# Nanobody designs against an alphaproteobacterial response regulator

The target was a response regulator transcription factor from Alphaproteobacteria, possibly a single domain of it.

Target sequence: MASLSAREREVLEGLLAGGSNKTIARDLDISPRTVEAHRARIMERLGTHSLPELVQIAVAAGLQIKQQSG

Starting nanobody, numbered sequentially along the chain: QVQLVESGGGSAQPGGSLRLSCAVSGSISGAVTLGWFRQAPGKQRELVARIIIPNGGTNYADSVKGRFTISRDNGWNTVYLQSNSLKPEDSAVYYCNVNSFRGGSVDLIDYWGQGTQVTVSS

Modelled complex:
Amino acid sequence: MASLSAREREVLEGLLAGGSNKTIARDLDISPRTVEAHRARIMERLGTHSLPELVQIAVAAGLQIKQQSG
Amino acid sequence: QVQLVESGGGSAQPGGSLRLSCAVSGSISGAVTLGWFRQAPGKQRELVARIIIPNGGTNYADSVKGRFTISRDNGWNTVYLQSNSLKPEDSAVYYCNVNSFRGGSVDLIDYWGQGTQVTVSS
């Protein structure tokens, strides 16, 4: 039933696109600490502690990931 | 849609064991985690154990580590929680949970069962 908040979804999209806390914060006009908090909640919900693992999980679950620069 | 039905709850003595089962029906494409949460009276619902479906990794709450084991059959039809060395503090309603991305989007949806009561006498 519960889903990510709109803000958490936007942060997740940024993370999957390879964004940093800083670039995501700028793009969403929020603080980097707020991005860190959302990031932590997303990773807890997905059972991971690393961004590479988060990306692997998302790809395996069928999400299309934009990875144009490493 | 996904439907979850728990079974295997009941009463146990301290030090005893219960095996919880969760029958999963419906499409689970996009599923990320499959697991168990619990909620005791007056407490927040807490993670007990889960499987991270894409890589097979597991997470356990510290309070159950070494005592509880999560497993599943092929094809995600049934998830099990083997609950050994039970303590009165393990008494709670146990819920099966699937966390899934919907339709290839970043929308993350939780599916929950109705819960099964576990009671460990003191």

All structures and binding outcomes here are computed predictions rather than experimental measurements.

## Design 1

When G30I, I52T and D110W were introduced into the starting binder, predicted binding weakened. In CDR2, Ile52 had rested against the target's Gly47 and Ile57, and threonine offered less hydrophobic surface. Gly30 in CDR1 had only grazed target Ala61, while Asp110 in CDR3 had made a main-chain hydrogen bond with target Met1. The mutant could not be placed reliably, so the culprit remained unclear.

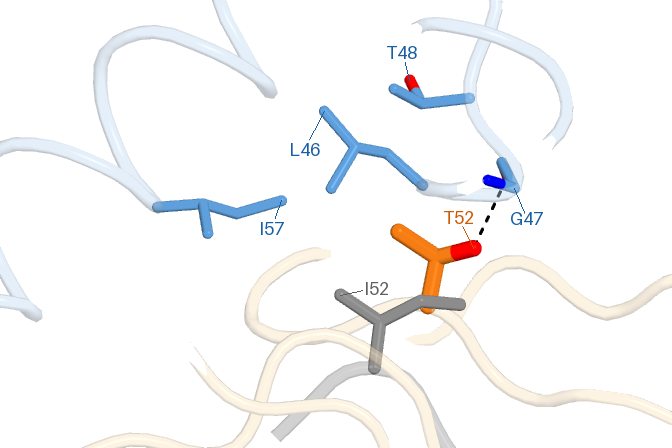
Binder mutation I52T near target Leu46, Gly47, Thr48 and Ile57, with the old side chain gray, the new one orange and target residues blue. Dashes in these pictures mark polar contacts in a single prediction; some don't hold up in repeat predictions, and the text doesn't count them.

## Design 2

Under G30S, N55G and G104S, the computed affinity moved downward. Asn55 in CDR2 had hydrogen-bonded to target Glu53, which a glycine side chain cannot do. Gly30 and Gly104 had brushed the target's Ala61 to Leu63 stretch, where serines might have crowded the interface or restricted the loops. Again no trustworthy complex emerged, and the starting binder stayed in place.

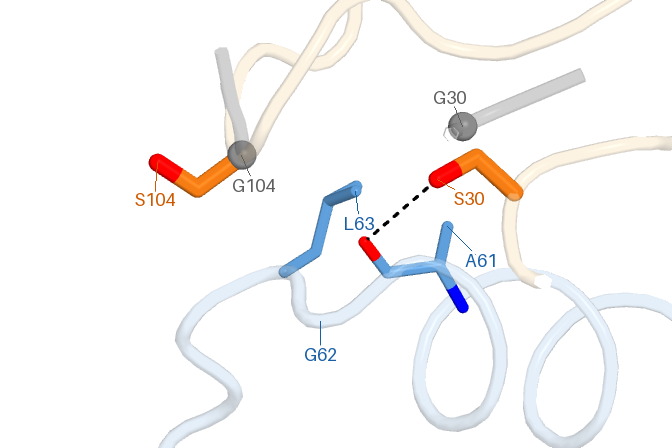
G104S and G30S beside target Ala61, Gly62 and Leu63.

## Design 3

The bottom line on T33N, P54Y and G57R was improved predicted binding. In CDR2, Tyr54 kept the proline's contacts with target Ile57 and Ala60 and extended along that helix to Gln56. Gly57 had made no lasting contact, whereas Arg57 formed a salt bridge with target Glu53 and a hydrogen bond to the backbone of target Gly47. Asn33 in CDR1 lay only lightly against the target, and binder Leu108 picked up target Ser3.

The broader ring and the complementary charge were plausible sources of the gain. All three mutations were carried forward as the best design so far.

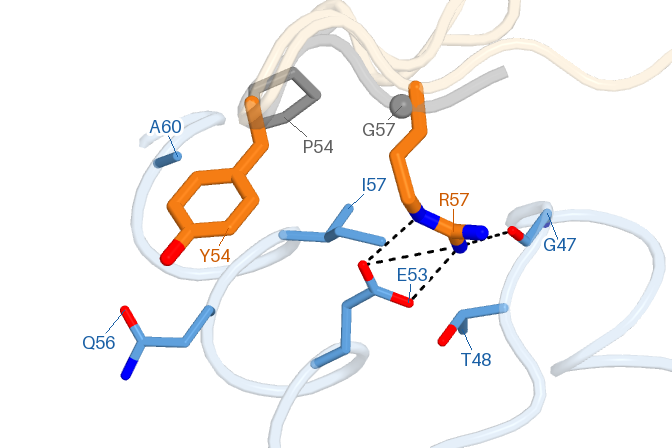
P54Y and G57R with target Gly47, Thr48, Glu53, Gln56, Ile57 and Ala60.

## Design 4

With F101V, G104L and L108I in CDR3, binding was predicted to weaken sharply, and no convincing binding mode remained. Phe101 had sat among the target's Leu12, Leu46, Ala61 and Leu63, a hydrophobic patch that valine was probably too short to span. Leu108 had covered target Ser3, Leu4 and Leu46 and shared a backbone hydrogen bond with Ser3. Isoleucine's branching near the main chain, or the added bulk at 104, could also have disturbed the loop.

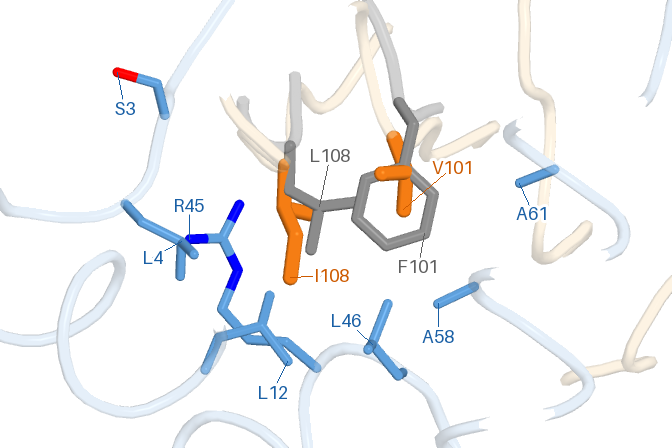
L108I and F101V among target Ser3, Leu4, Leu12, Arg45, Leu46, Ala58 and Ala61.

## Design 5

Under R50Y, Y54F and V106I, the modelled affinity fell. Arg50 in CDR2 had hydrogen-bonded to the backbone of target Glu44 and leaned on Gly47, but Tyr50 lay against Met1 instead. Phe54 traded target Gln56 and Ala60 for Thr48 and Glu53, while Ile106 kept valine's partners and added Leu63.

The whole nanobody had shifted. Its Val32 and Ile52 left target Ile57, and its Asn55 lost the bond to Glu53. Contacts gained elsewhere evidently did not compensate.

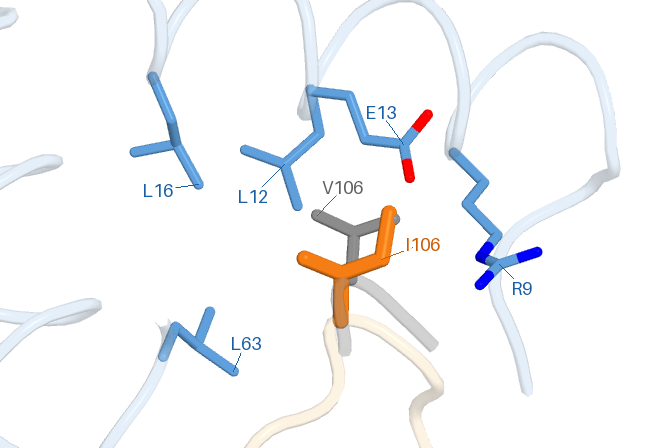
V106I beside target Arg9, Leu12, Glu13, Leu16 and Leu63.

## Design 6

The net result of I52V, V106K and D107E was poorer predicted binding. The shorter Val52 held on to target Ile57 but no longer reached Gly47. Val106 had nestled against the target helix at Arg9, Leu12 and Glu13, whereas Lys106 lay along Glu13, Leu16 and Leu63 without forming a salt bridge. Glu107 still touched target Arg9 but lost the aspartate's ion pair with it. Even conservative changes in length seemed to disturb the fit.

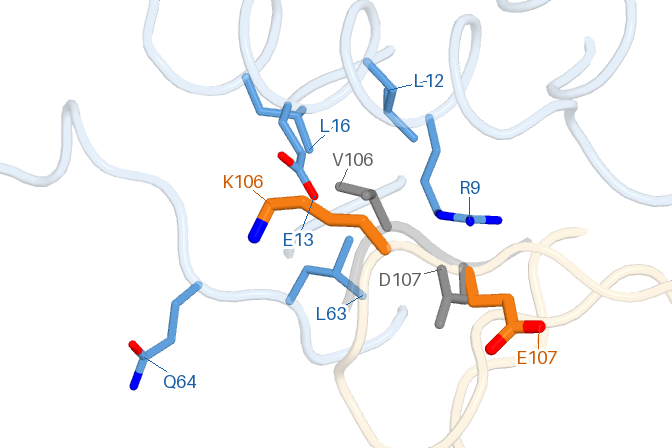
V106K and D107E near target Arg9, Leu12, Glu13, Leu16, Leu63 and Gln64.

## Design 7

When N99Y, R102E and D107N went into CDR3, predicted binding improved, and this became the best design so far. The contacts explained little. Tyr99 only skimmed target Arg45, residue 102 had no stable partner before or after, and Asn107 gave up the salt bridge to target Arg9. The one clear addition was a hydrogen bond from binder Asn33 to the backbone of Arg45. The Arg9 ion pair thus appeared dispensable, perhaps because exposed charges are already well solvated.

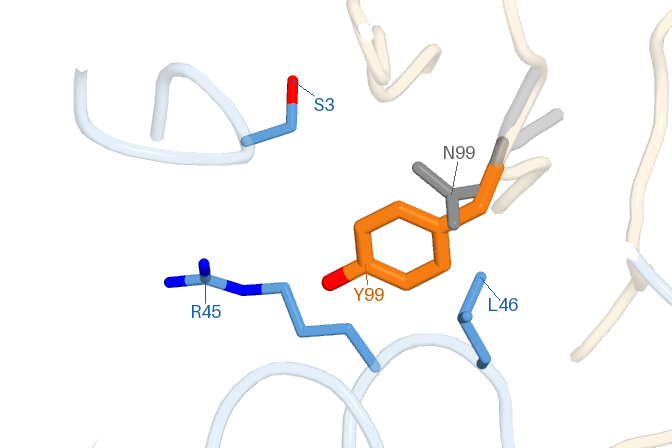
N99Y beside target Ser3, Arg45 and Leu46.

## Design 8

Under R50K and N59A in CDR2, the predicted affinity dropped steeply. Lys50 kept the positive charge and hydrogen-bonded to the backbone of target Glu44 and Arg45, but it lost the arginine's salt bridge with Glu44 and its contact with Gly47. Ala59 gave up the asparagine's faint touch on Gly47. Arginine's flat guanidinium group may have suited this turn better than a compact amine, although the two mutations were not separated.

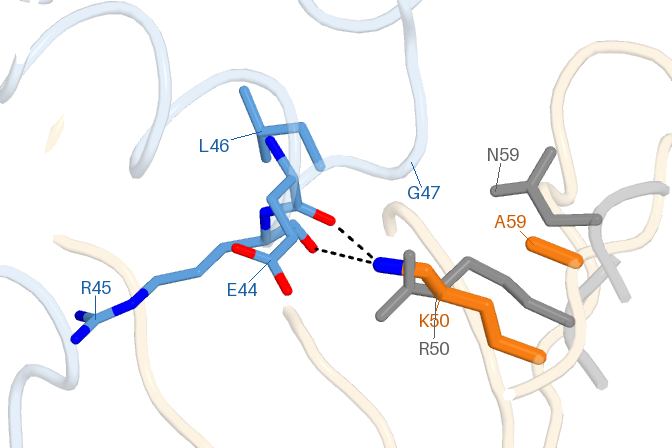
R50K and N59A with target Glu44, Arg45, Leu46 and Gly47.

## Design 9

For S29A and S105T, the bottom line was better computed binding, and both joined the best design so far. In CDR1, Ser29 had grazed target Ala60 and Ala61, and Ala29 made no persistent contact. In CDR3, Thr105 touched target Leu63 as lightly as serine had. No new interaction accounted for the gain, though a subtle effect on loop shape was possible.

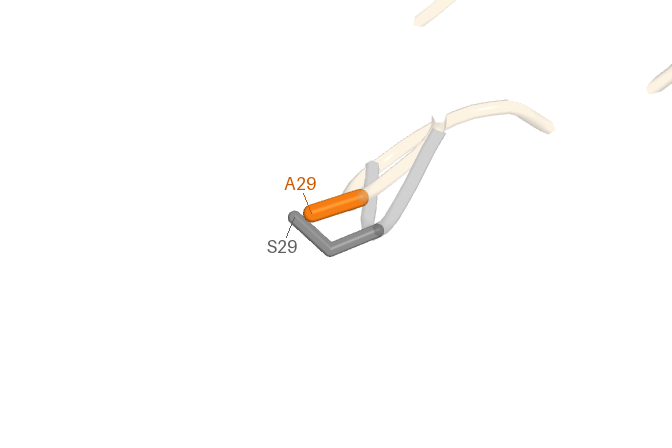
S29A, with no target residue close enough to be drawn.

## Design 10

Once Y54V and N107D were introduced, predicted binding became much weaker. Val54 retained target Gln56, Ile57 and Ala60 but lost the tyrosine's contact with Glu53. Asp107 restored the salt bridge to target Arg9, yet two hydrogen bonds disappeared elsewhere: binder Asn33 to the Arg45 backbone, and binder Leu108 to Ser3. Regaining the ion pair was not enough, and those backbone bonds may have mattered more.

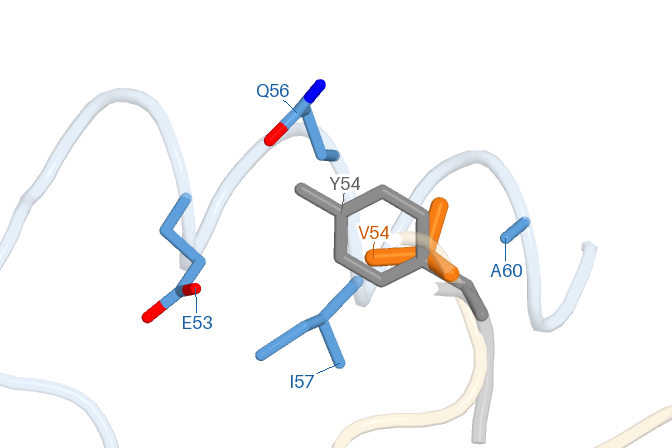
Y54V against target Glu53, Gln56, Ile57 and Ala60.

## Design 11

Under I52K, F101L and L108F, the computed affinity fell a long way, and the binder had no dependable placement. All three residues had made nonpolar contacts with the target: Ile52 with Ile57, Phe101 with Leu12, Leu46 and Leu63, and Leu108 with Leu4 and Leu46. The mutations put a charge at the first site, shrank the second and enlarged the third. Any of these could have spoiled a close fit.

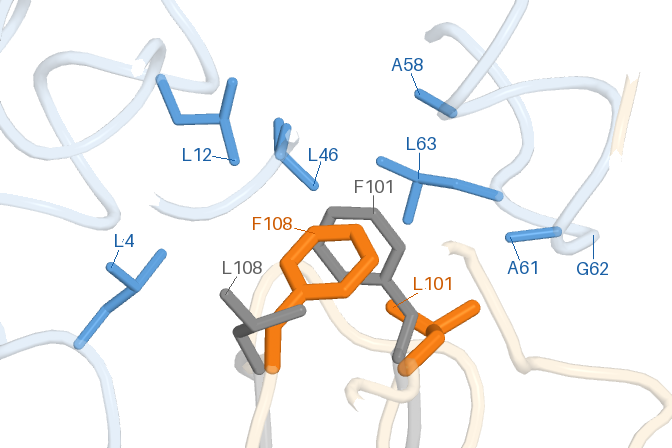
L108F and F101L among target Leu4, Leu12, Leu46, Ala58, Ala61, Gly62 and Leu63.

## Design 12

The upshot of N33V and R57S was far poorer predicted binding. Asn33 had been hydrogen-bonding to the backbone of target Arg45 and Leu46, whereas Val33 could only lean on Leu46. Ser57 made no regular contact, forfeiting both the Glu53 salt bridge and the Gly47 backbone bond. Binder Leu108 also lost touch with Arg45. The target's main chain here seemed to need polar partners, which hydrophobic contact did not replace.

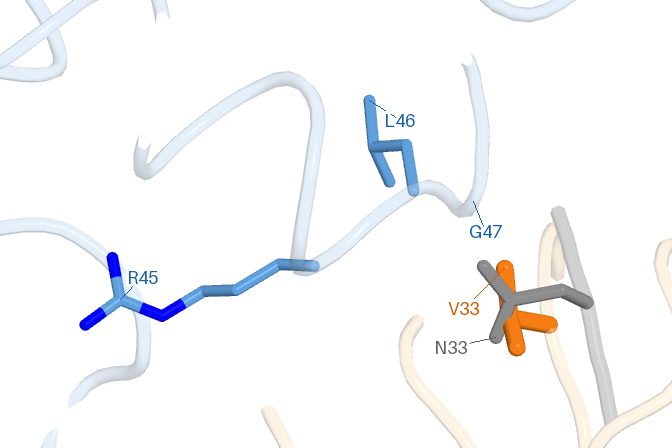
N33V beside target Arg45, Leu46 and Gly47.

## Design 13

When CDR1 received G30A and V32L, binding was predicted to weaken greatly. Val32 had fitted against target Leu46 and Ile57, and Gly30 had lain just within reach of Ala61. Each mutation added only one carbon, yet no credible complex was obtained. The loop may have had little spare room, or needed the backbone freedom of glycine.

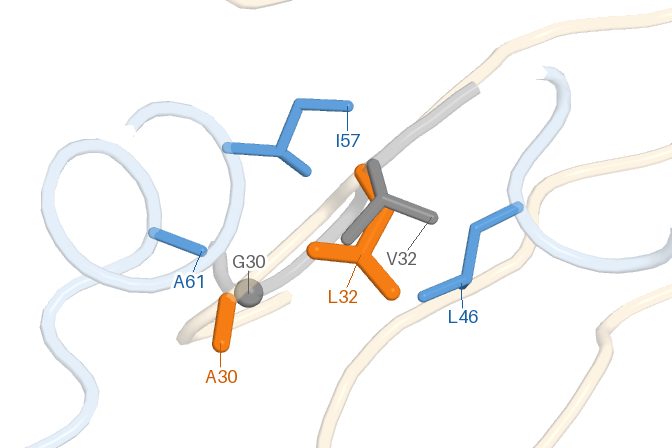
V32L and G30A near target Leu46, Ile57 and Ala61.

## Design 14

Under Y54P and R57G, which restored two starting residues, the modelled affinity moved downward. Pro54 still covered target Ile57 and Ala60 but not Glu53 or Gln56, and Gly57 lost both of the arginine's polar interactions. A new bond from binder Arg50 to the backbone of target Arg45 did not make up the difference. Because Asn33 was retained, this supported a contribution from the Tyr54 and Arg57 pair, without dividing the credit between them.

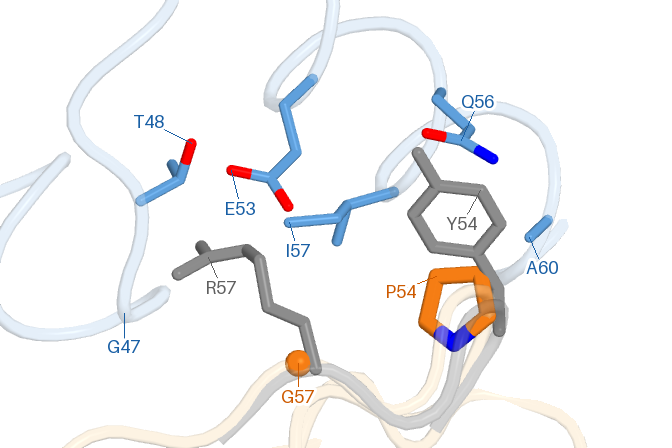
Y54P and R57G with target Gly47, Thr48, Glu53, Gln56, Ile57 and Ala60.

## Design 15

The verdict on Y99R and F101V was much poorer predicted binding, with no reliable docking. Tyr99 had by now settled against target Ser3 and Arg45, so an arginine there risked repulsion from Arg45. Valine at 101 again removed the ring that had bridged target Leu12, Leu46 and Leu63. Either explanation was plausible.

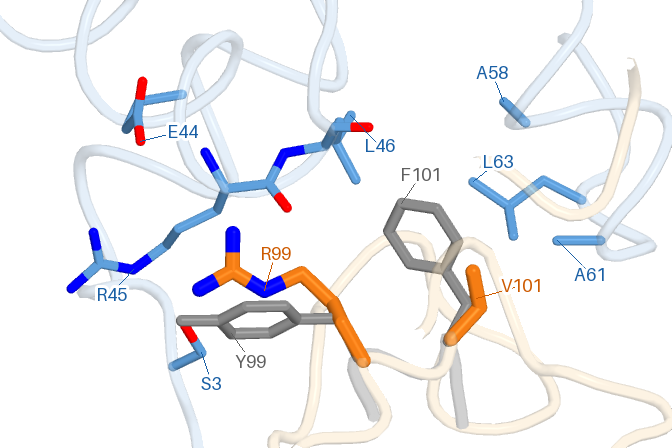
F101V and Y99R laid onto the earlier design's pose, with target Ser3, Glu44, Arg45, Leu46, Ala58, Ala61 and Leu63.

## Design 16

With G30D, R50H and L108F in the binder, predicted binding weakened markedly. Asp30 merely brushed target Ala61, as glycine had. His50 made only glancing contacts and lost the hydrogen bond to the Glu44 backbone. Phe108 kept target Leu4 and reached Leu12, but gave up Arg45, Leu46 and the backbone bond with Ser3.

Binder Phe101 also moved off target Leu46, and Ile109 left Ala2. Despite a few new contacts, the larger ring at 108 may have pushed CDR3 out of register.

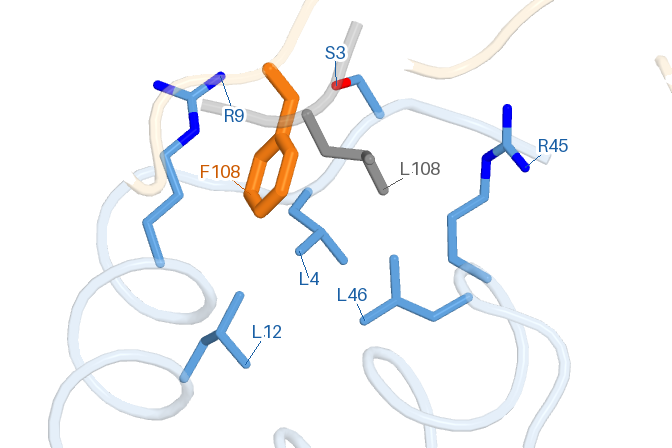
L108F among target Ser3, Leu4, Arg9, Leu12, Arg45 and Leu46.

## Design 17

Under N33T and F101L, the predicted affinity declined severely, and the complex could not be modelled with confidence. Threonine removed the amide that had bonded to the backbone of target Arg45 and Leu46, and leucine offered less surface to the target's hydrophobic patch. Thr33 had been compatible with a bound pose in the starting design, which cast more suspicion on Leu101 without proving the case.

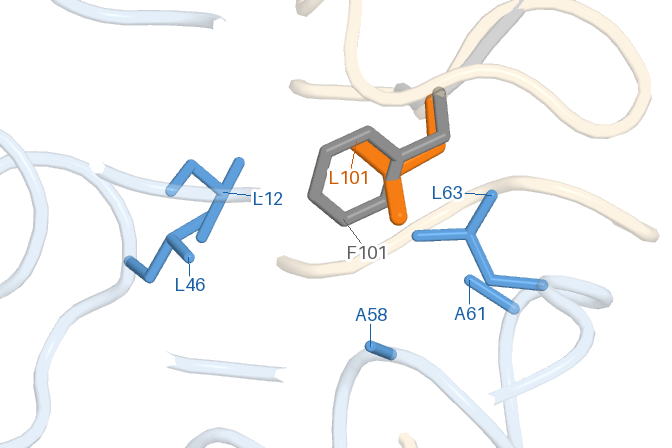
F101L among target Leu12, Leu46, Ala58, Ala61 and Leu63.

## What the predictions favored

The overall best was design 9, carrying S29A, T33N, P54Y, G57R, N99Y, R102E, S105T and D107N. Its interface was modelled confidently, and its predicted binding was far better than that of the start.

Final sequence: QVQLVESGGGSAQPGGSLRLSCAVSGSIAGAVNLGWFRQAPGKQRELVARIIIYNGRTNYADSVKGRFTISRDNGWNTVYLQSNSLKPEDSAVYYCNVYSFEGGTVNLIDYWGQGTQVTVSS

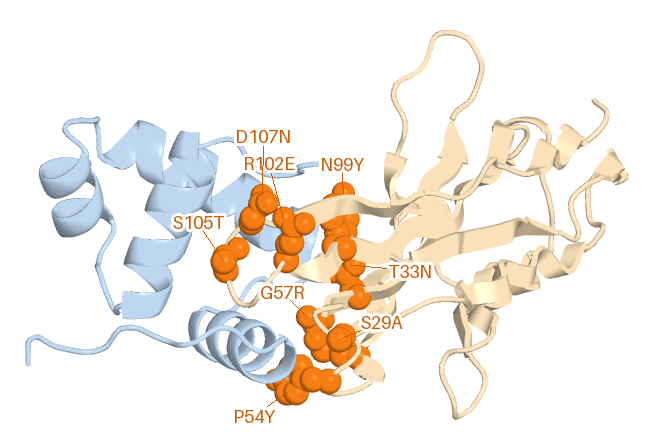
The final complex, with the target pale blue, the binder pale orange and side chains that differ from the start as orange spheres.

Since mutations always came in groups, the preferences of individual positions remained inferences. The predictions favored closely fitted hydrophobic side chains around target Leu46, supplied by binder Val32, Phe101 and Leu108. Binder Ile52 covered target Ile57, and Val106 lay along the helix bearing Leu12.

Around this core, they favored polar groups able to reach the target backbone from Glu44 to Gly47, namely Asn33, Arg50 and Arg57. Arg57 and Asn55 also engaged target Glu53, beside the broad ring of Tyr54. The target's N terminus was held by main-chain bonds from Leu108 and Asp110, with packing from Tyr99 and Ile109. A salt bridge to target Arg9 was not required.

The changes to avoid were shrinking Phe101, reshaping Leu108, shortening or charging Ile52, replacing Arg50, stripping the polar side chains at 33 and 57, and adding bulk at Gly30 or Val32. Every design that included one of these was predicted to bind less well.